Designing a minibinder against a DUF7674 family protein

The target is a DUF7674 family protein from Gammaproteobacteria.

Target sequence: MINRNEMMGPLLTVCPRVKPLWPAFLEDWRDDGVALPLYLFFGDIARLVSSLYQEGCENELRDIFSVIERWCTEGDDYVREATRVGILEDLQNTNLMGPAPPLMR

Starting binder sequence: SAEEIFEKVAESNSPIKSSLGAVMYRAVKKLGPDDEEFVEKALKFFSSMLEKIDSGKKSSSYFSSVLEELDKLISEGDKEAILEFFNEVLN

Predicted complex (target, then binder):
Amino acid sequence: MINRNEMMGPLLTVCPRVKPLWPAFLEDWRDDGVALPLYLFFGDIARLVSSLYQEGCENELRDIFSVIERWCTEGDDYVREATRVGILEDLQNTNLMGPAPPLMR
Amino acid sequence: SAEEIFEKVAESNSPIKSSLGAVMYRAVKKLGPDDEEFVEKALKFFSSMLEKIDSGKKSSSYFSSVLEELDKLISEGDKEAILEFFNEVLN
């Protein structure tokens, strides 16, 4: 089971655009002495996915959605719920729910 | 204390409650651990938000928007704007 502390590793591995965002988020919150508010960070991920879709970055999108699928199937209760409410529902608000046309080719 | 409550909820298995806890913790610690009125209003806001989360009547995008705006206001250090925002969300 992938837990909340492990979930970002796979995404950082496949998505160069998350690499500058995640350390900045950690620097912002790490010193507060409180559990990281990952739900806030997922808004940035959803916006990034929307940007990649508009740019036609098919390989990056495929890799990101593979990680999202892995969170849904291998995640613990927190990770699965965070993926649903933090990412997938935000993508519905941008009308990107369902397969992206470039990724379905 | 309020800080202890928020810190504990930040460890919640509920991602929205967890982020609410973390953001409220930051608000009180940064802006007014000794400001009894601010802390009281922060606790009232927190309780009302927990009720909204538990009710299932609000979308996740609603909570995302509320938390992002609150985090921004806390970063700016504008305690009065935060209190006004609490009222806007609760009314």

All structures and binding outcomes described here are computational predictions, not experimental measurements.

1. The starting design is the first reference. S18E, Y25K and R26N alter binder helix 2, where S18 hydrogen-bonds to target R4, Y25 rests on target V34, and R26 forms salt bridges with target D28 and D32. D71P replaces a helix 4 residue beside target D28 and L40. In a word, the prediction is worse. E18 pairs with target R4 and K25 with target D31, but N26 loses both salt bridges. That loss, or proline straining a helix, may outweigh the gains.

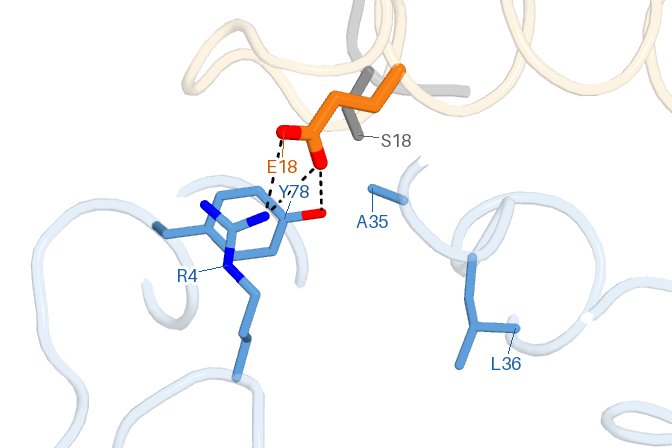
S18E near target R4, A35, L36 and Y78, with the old side chain gray, the new one orange and target residues blue. Dashes in these pictures mark polar contacts in a single prediction; the text goes by what most predictions agree on, which may be fewer bonds.

2. This variant combines S12I, in a loop grazing target R4 and Y78, with R26Y at the salt-bridging arginine and S60G and S64P in helix 4. Both helical serines hydrogen-bond to target Y39, and S60 also to target V85 and E89. One would expect far weaker binding than the reference's. No reliable complex emerges, perhaps because glycine and proline both destabilize the helix.

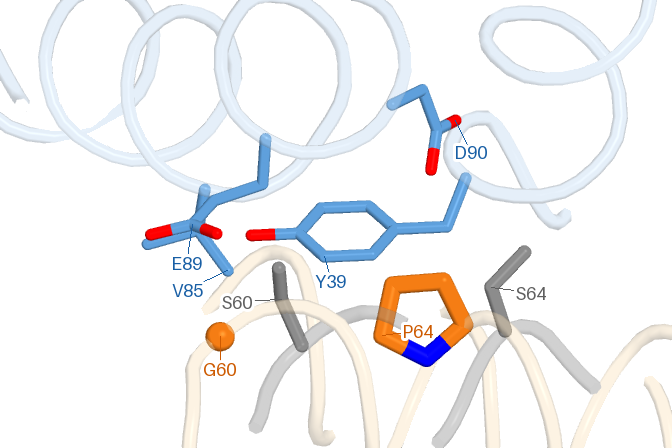
S60G and S64P near target Y39, V85, E89 and D90.

3. S61E and S75K add charges to helix 4, where S61 hydrogen-bonds to target N93 and S75 has no lasting partner. For predicted binding, the pair is beneficial, and this variant becomes the reference. K75 forms a salt bridge with target D28, while E61 sits near the like-charged target D90. The bridge plausibly helps, although the edits are not tested separately.

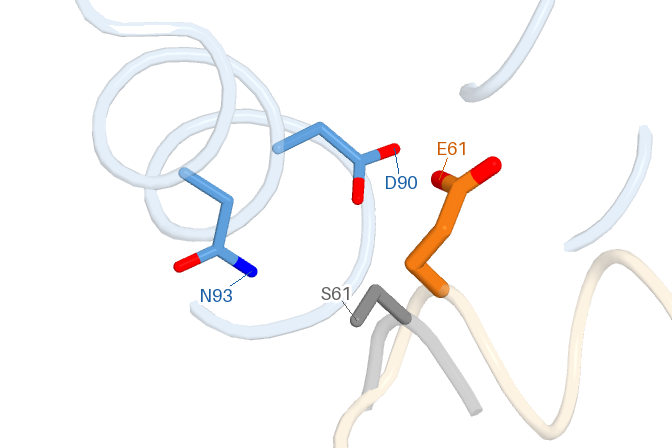
S61E beside target D90 and N93.

4. A10V enlarges a helix 1 residue that skims target R4, V34 and A35, and F63T shrinks a helix 4 residue lightly touching target Y39. The predicted verdict is far worse. V10 presses against target V34 and A35, while T63 stays marginal. Crowding at position 10, or loss of the aromatic ring's support within the binder, could be responsible.

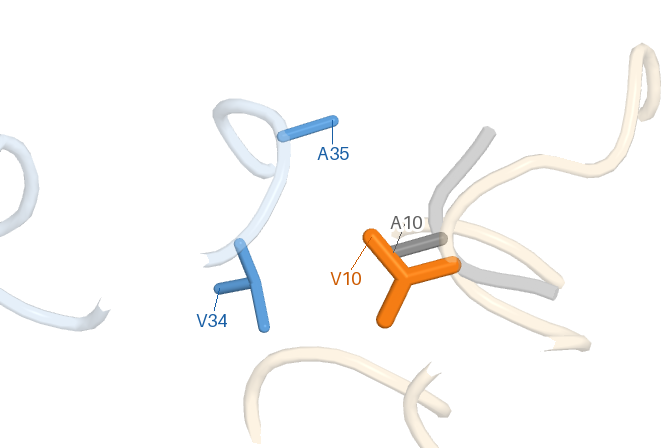
A10V beside target V34 and A35.

5. E11Q changes a helix 1 residue at the fringe of target R4 and A35, and N13T a loop residue brushing target Y78. The variant is expected to bind more weakly than the reference. The contacts are essentially unchanged and do not explain why.

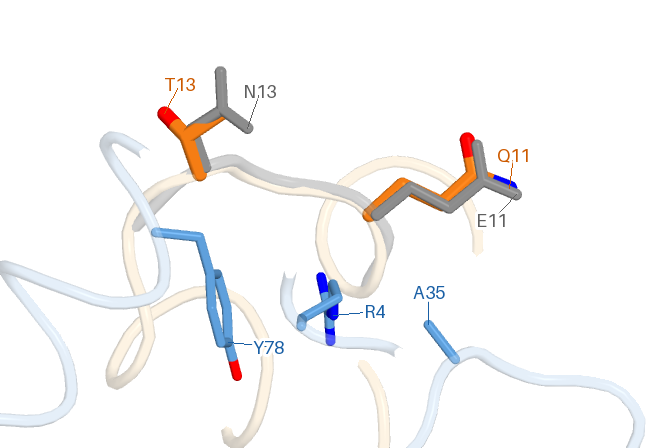
E11Q and N13T near target R4, A35 and Y78.

6. E11I revisits that fringe position, while S60T adds a methyl group to a serine contacting target Y39, V85, E89 and D90. The modelled effect on binding is detrimental. I11 remains peripheral, and T60 keeps most of the hydrogen bonds but loses the one to target D90, along with its packing against Y39. A branched side chain may fit this site poorly.

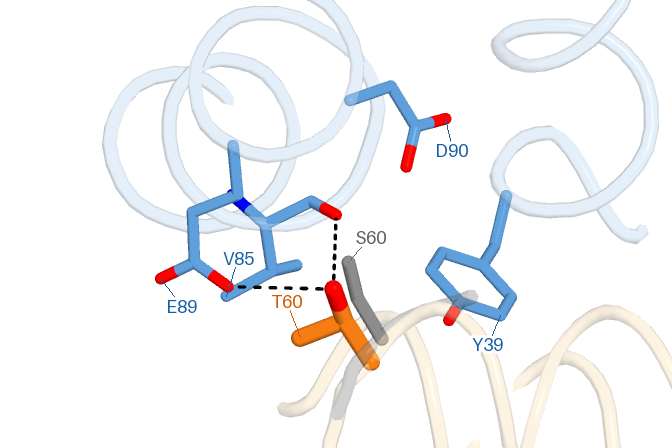
S60T among target Y39, V85, E89 and D90.

7. A22I enlarges a helix 2 residue lying against target W29, V34 and P37. E61S removes the charge near target D90, while F46L and N87D alter helices 3 and 5 outside the interface. In a word, the prediction is neutral, or nearly so, and the reference stands. I22 additionally reaches target A35 and L36, while S61 makes only faint contacts. Any benefit from the extra packing may be small or offset by the other edits.

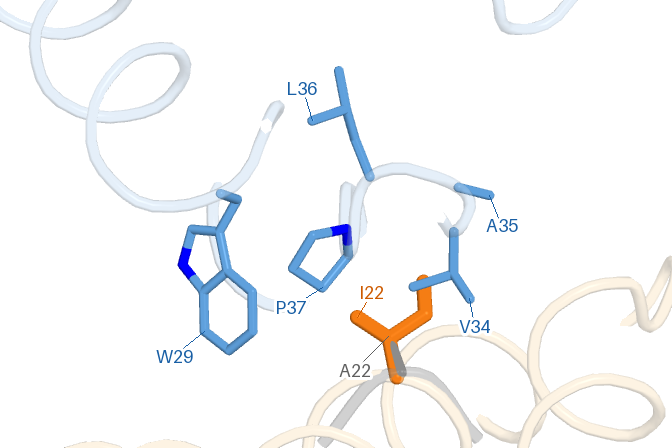
A22I beside target W29, V34, A35, L36 and P37.

8. P15L replaces the helix 2 proline seated on target Y78, E81 and A82, and S64T alters a partner of target Y39. One would expect weaker binding than the reference's. T64 still bonds to Y39, but L15 trades target Y78 and E81 for L38, Y39 and F42, and binder S18 loses its bond to target R4. The longer side chain may displace helix 2.

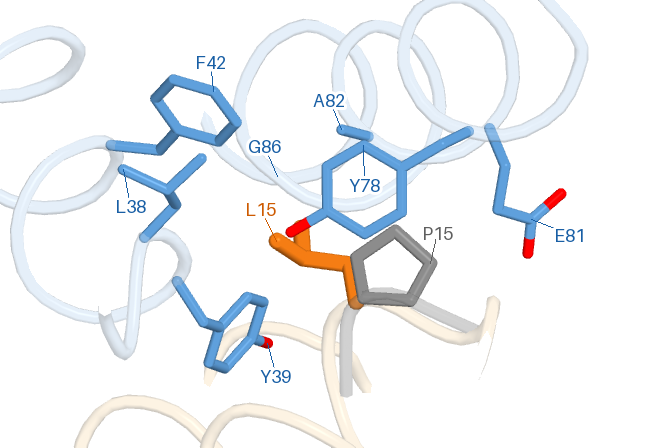
P15L among target L38, Y39, F42, Y78, E81 and A82.

9. S18W and A22L add bulk to helix 2, at the hydrogen bond to target R4 and the contact with target W29, V34 and P37. For predicted binding, the pair is strongly detrimental. The binder cannot be placed with confidence, possibly because tryptophan or leucine overfills its site.

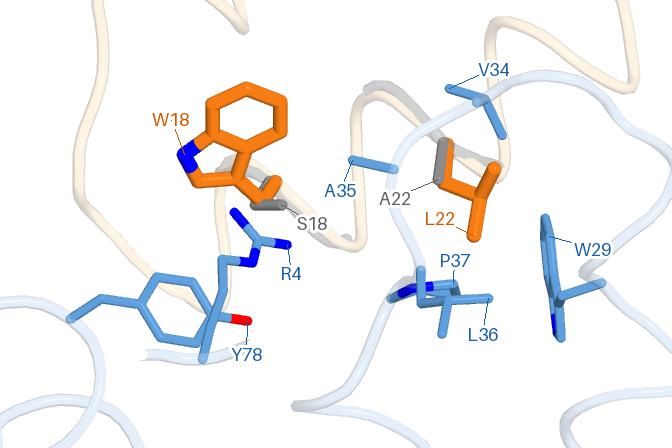
A22L and S18W, overlaid on the reference pose, near target R4, W29, V34, P37 and Y78.

10. A10D puts a charge where alanine skims target R4, V34 and A35, and Y25V shortens the residue resting on V34. In brief, the prediction is far worse. V25 still meets target V34, but D10 has no stable contact and binder S18 loses target R4. Aspartate may be poorly tolerated beside this nonpolar loop, though the missing tyrosine ring could also matter.

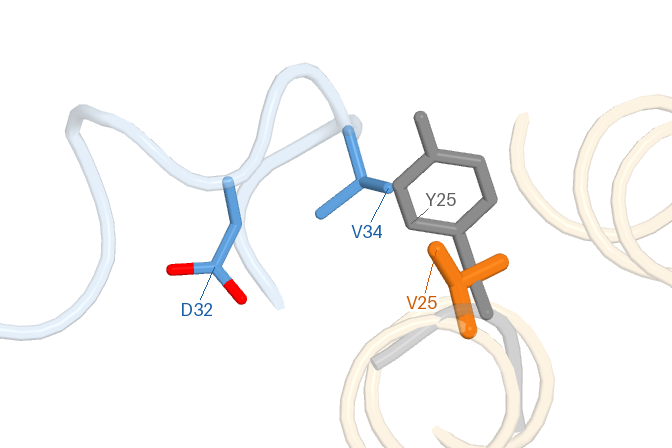
Y25V beside target D32 and V34.

11. E11A and F63Y alter marginal contacts, P15A replaces the proline on target Y78, E81 and A82, and R26E reverses the charge facing target D28 and D32. Binding is expected to be far weaker than the reference's. No dependable binding geometry results. Repulsion between E26 and the target aspartates is a plausible contributor.

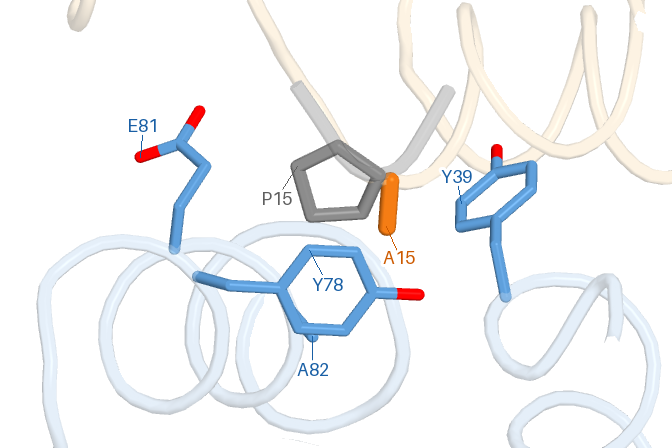
P15A, overlaid on the reference pose, near target Y39, Y78, E81 and A82.

12. E7W changes a helix 1 residue grazing target G33 and V34, and S18K replaces the serine bonded to target R4. The computed effect on binding is severely detrimental. The binder's placement becomes uncertain. Lysine could crowd or repel R4, and tryptophan's bulk may add to the difficulty.

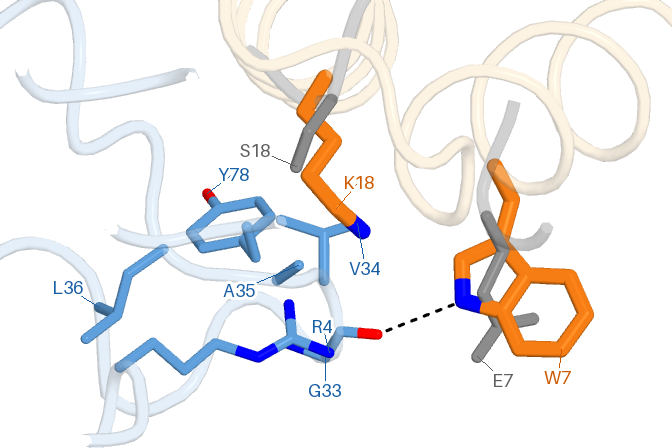
S18K and E7W near target R4, G33, V34, A35, L36 and Y78.

13. A22F places a ring where alanine meets target W29, V34 and P37, while L67A trims a helix 4 contact with target L40. The prediction, put briefly, is far worse. No convincing complex forms. Phenylalanine may be too large for its site, and alanine too small to replace leucine's hydrophobic surface.

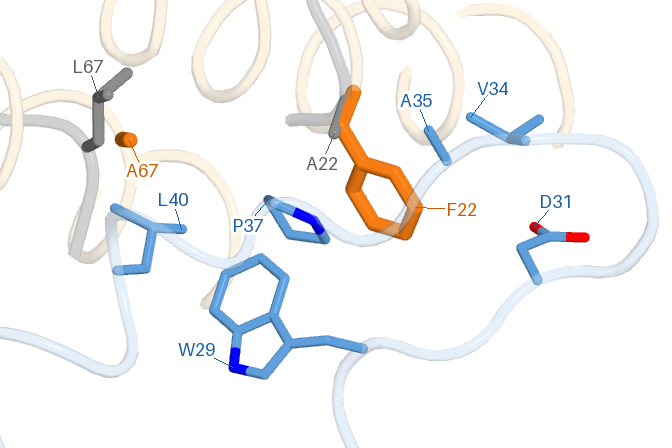
A22F and L67A near target W29, D31, V34, A35, P37 and L40.

14. E7K reverses the charge near target G33 and V34. In helix 2, S19D alters a residue lying on target P37 and Y39, while A22I and V23I enlarge neighbors of target W29. One would expect tighter binding, and this variant becomes the reference. D19 hydrogen-bonds to the backbone of target L38, Y39 and L40, and I22 extends to target A35 and L36. K7 rests on target V34, and I23 stays on W29. The carboxylate probably caps exposed amides at the start of a target helix, although no edit can be credited alone.

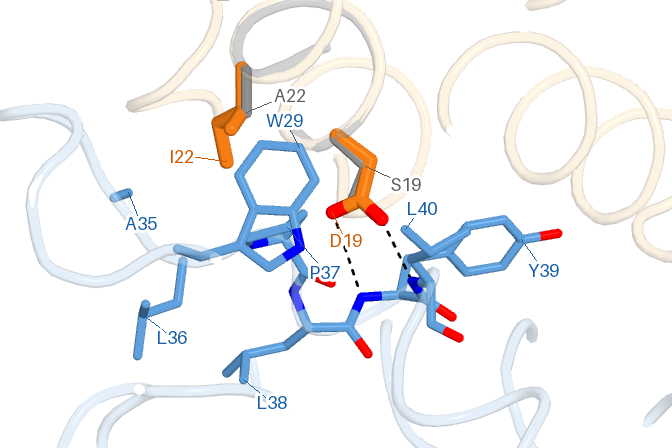
A22I and S19D beside target W29 and A35 through L40.

15. A10V enlarges the alanine near target R4 and A35, and D19R replaces the aspartate bonded to the target backbone. For predicted binding, the combination is highly detrimental. No trustworthy arrangement is found. Arginine's long, positive side chain cannot accept those hydrogen bonds, a likely cost, though A10V also appears in an earlier unfavorable variant.

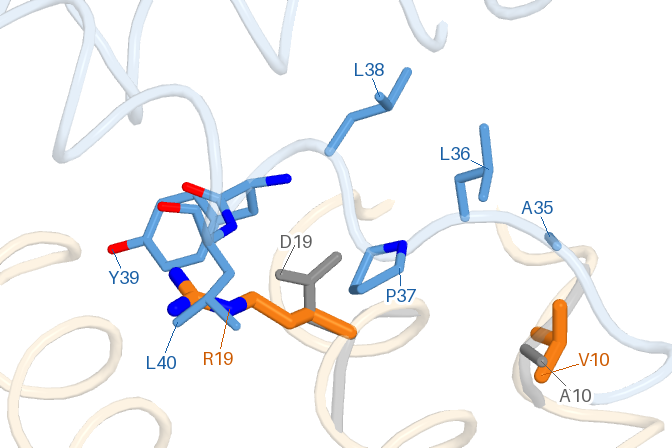
D19R and A10V, overlaid on the reference pose, near target A35 through L40.

16. I22A, E61S and K75S restore starting residues where the binder meets the target's W29 and neighboring loop, its D90 and N93, and its D28, respectively. L67F enlarges a contact with target Y39. The predicted verdict is far worse. A22 retains only target V34 and P37, S61 makes faint contacts, S75 loses the salt bridge, and F67 stays on target Y39. Lost packing and charge pairing probably act together.

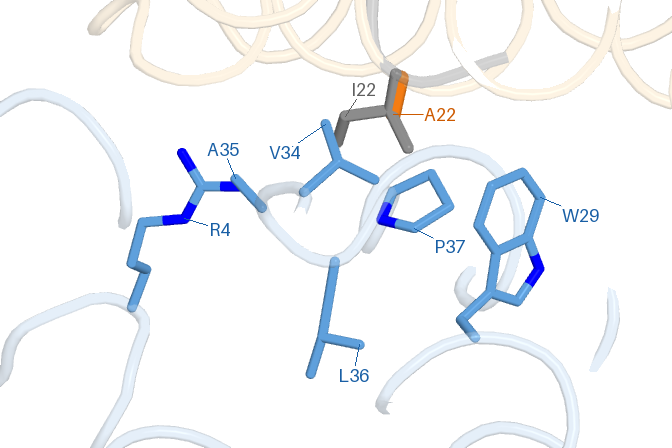
I22A near target R4, W29, V34, A35, L36 and P37.

The best design is variant 14, which carries E7K, S19D, A22I, V23I, S61E and S75K. It is predicted to bind far better than the start, and its interface is modelled with confidence.

Final binder sequence: SAEEIFKKVAESNSPIKSDLGIIMYRAVKKLGPDDEEFVEKALKFFSSMLEKIDSGKKSSEYFSSVLEELDKLIKEGDKEAILEFFNEVLN

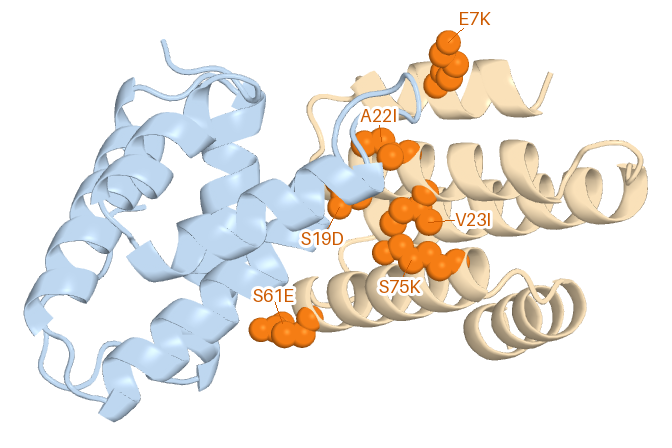
The final complex, with the target pale blue, the binder pale orange and side chains that differ from the start as orange spheres.

The predictions favor an interface carried by binder helices 2 and 4, although preferences at single positions are inferred from combined edits. Helix 2 does best with aspartate at 19, facing the backbone of target L38 to L40, and isoleucines at 22 and 23 against target W29, with I22 also covering the adjacent loop. Compact P15 suits the surface around target Y78, and small, polar S18 suits target R4. Around target Y39, the favored binder keeps hydrophobic I16 and L67 and small, hydrogen-bonding S60 and S64. Binder R26 and K75 supply positive charge to the target's acidic D28 and D32 patch, while binder E68 pairs with target R47.

The predictions disfavor variants that enlarge binder positions 10 or 18, place arginine at 19 or leucine or phenylalanine at 22, replace P15, Y25, R26 or F63, or introduce glycine or proline into helix 4.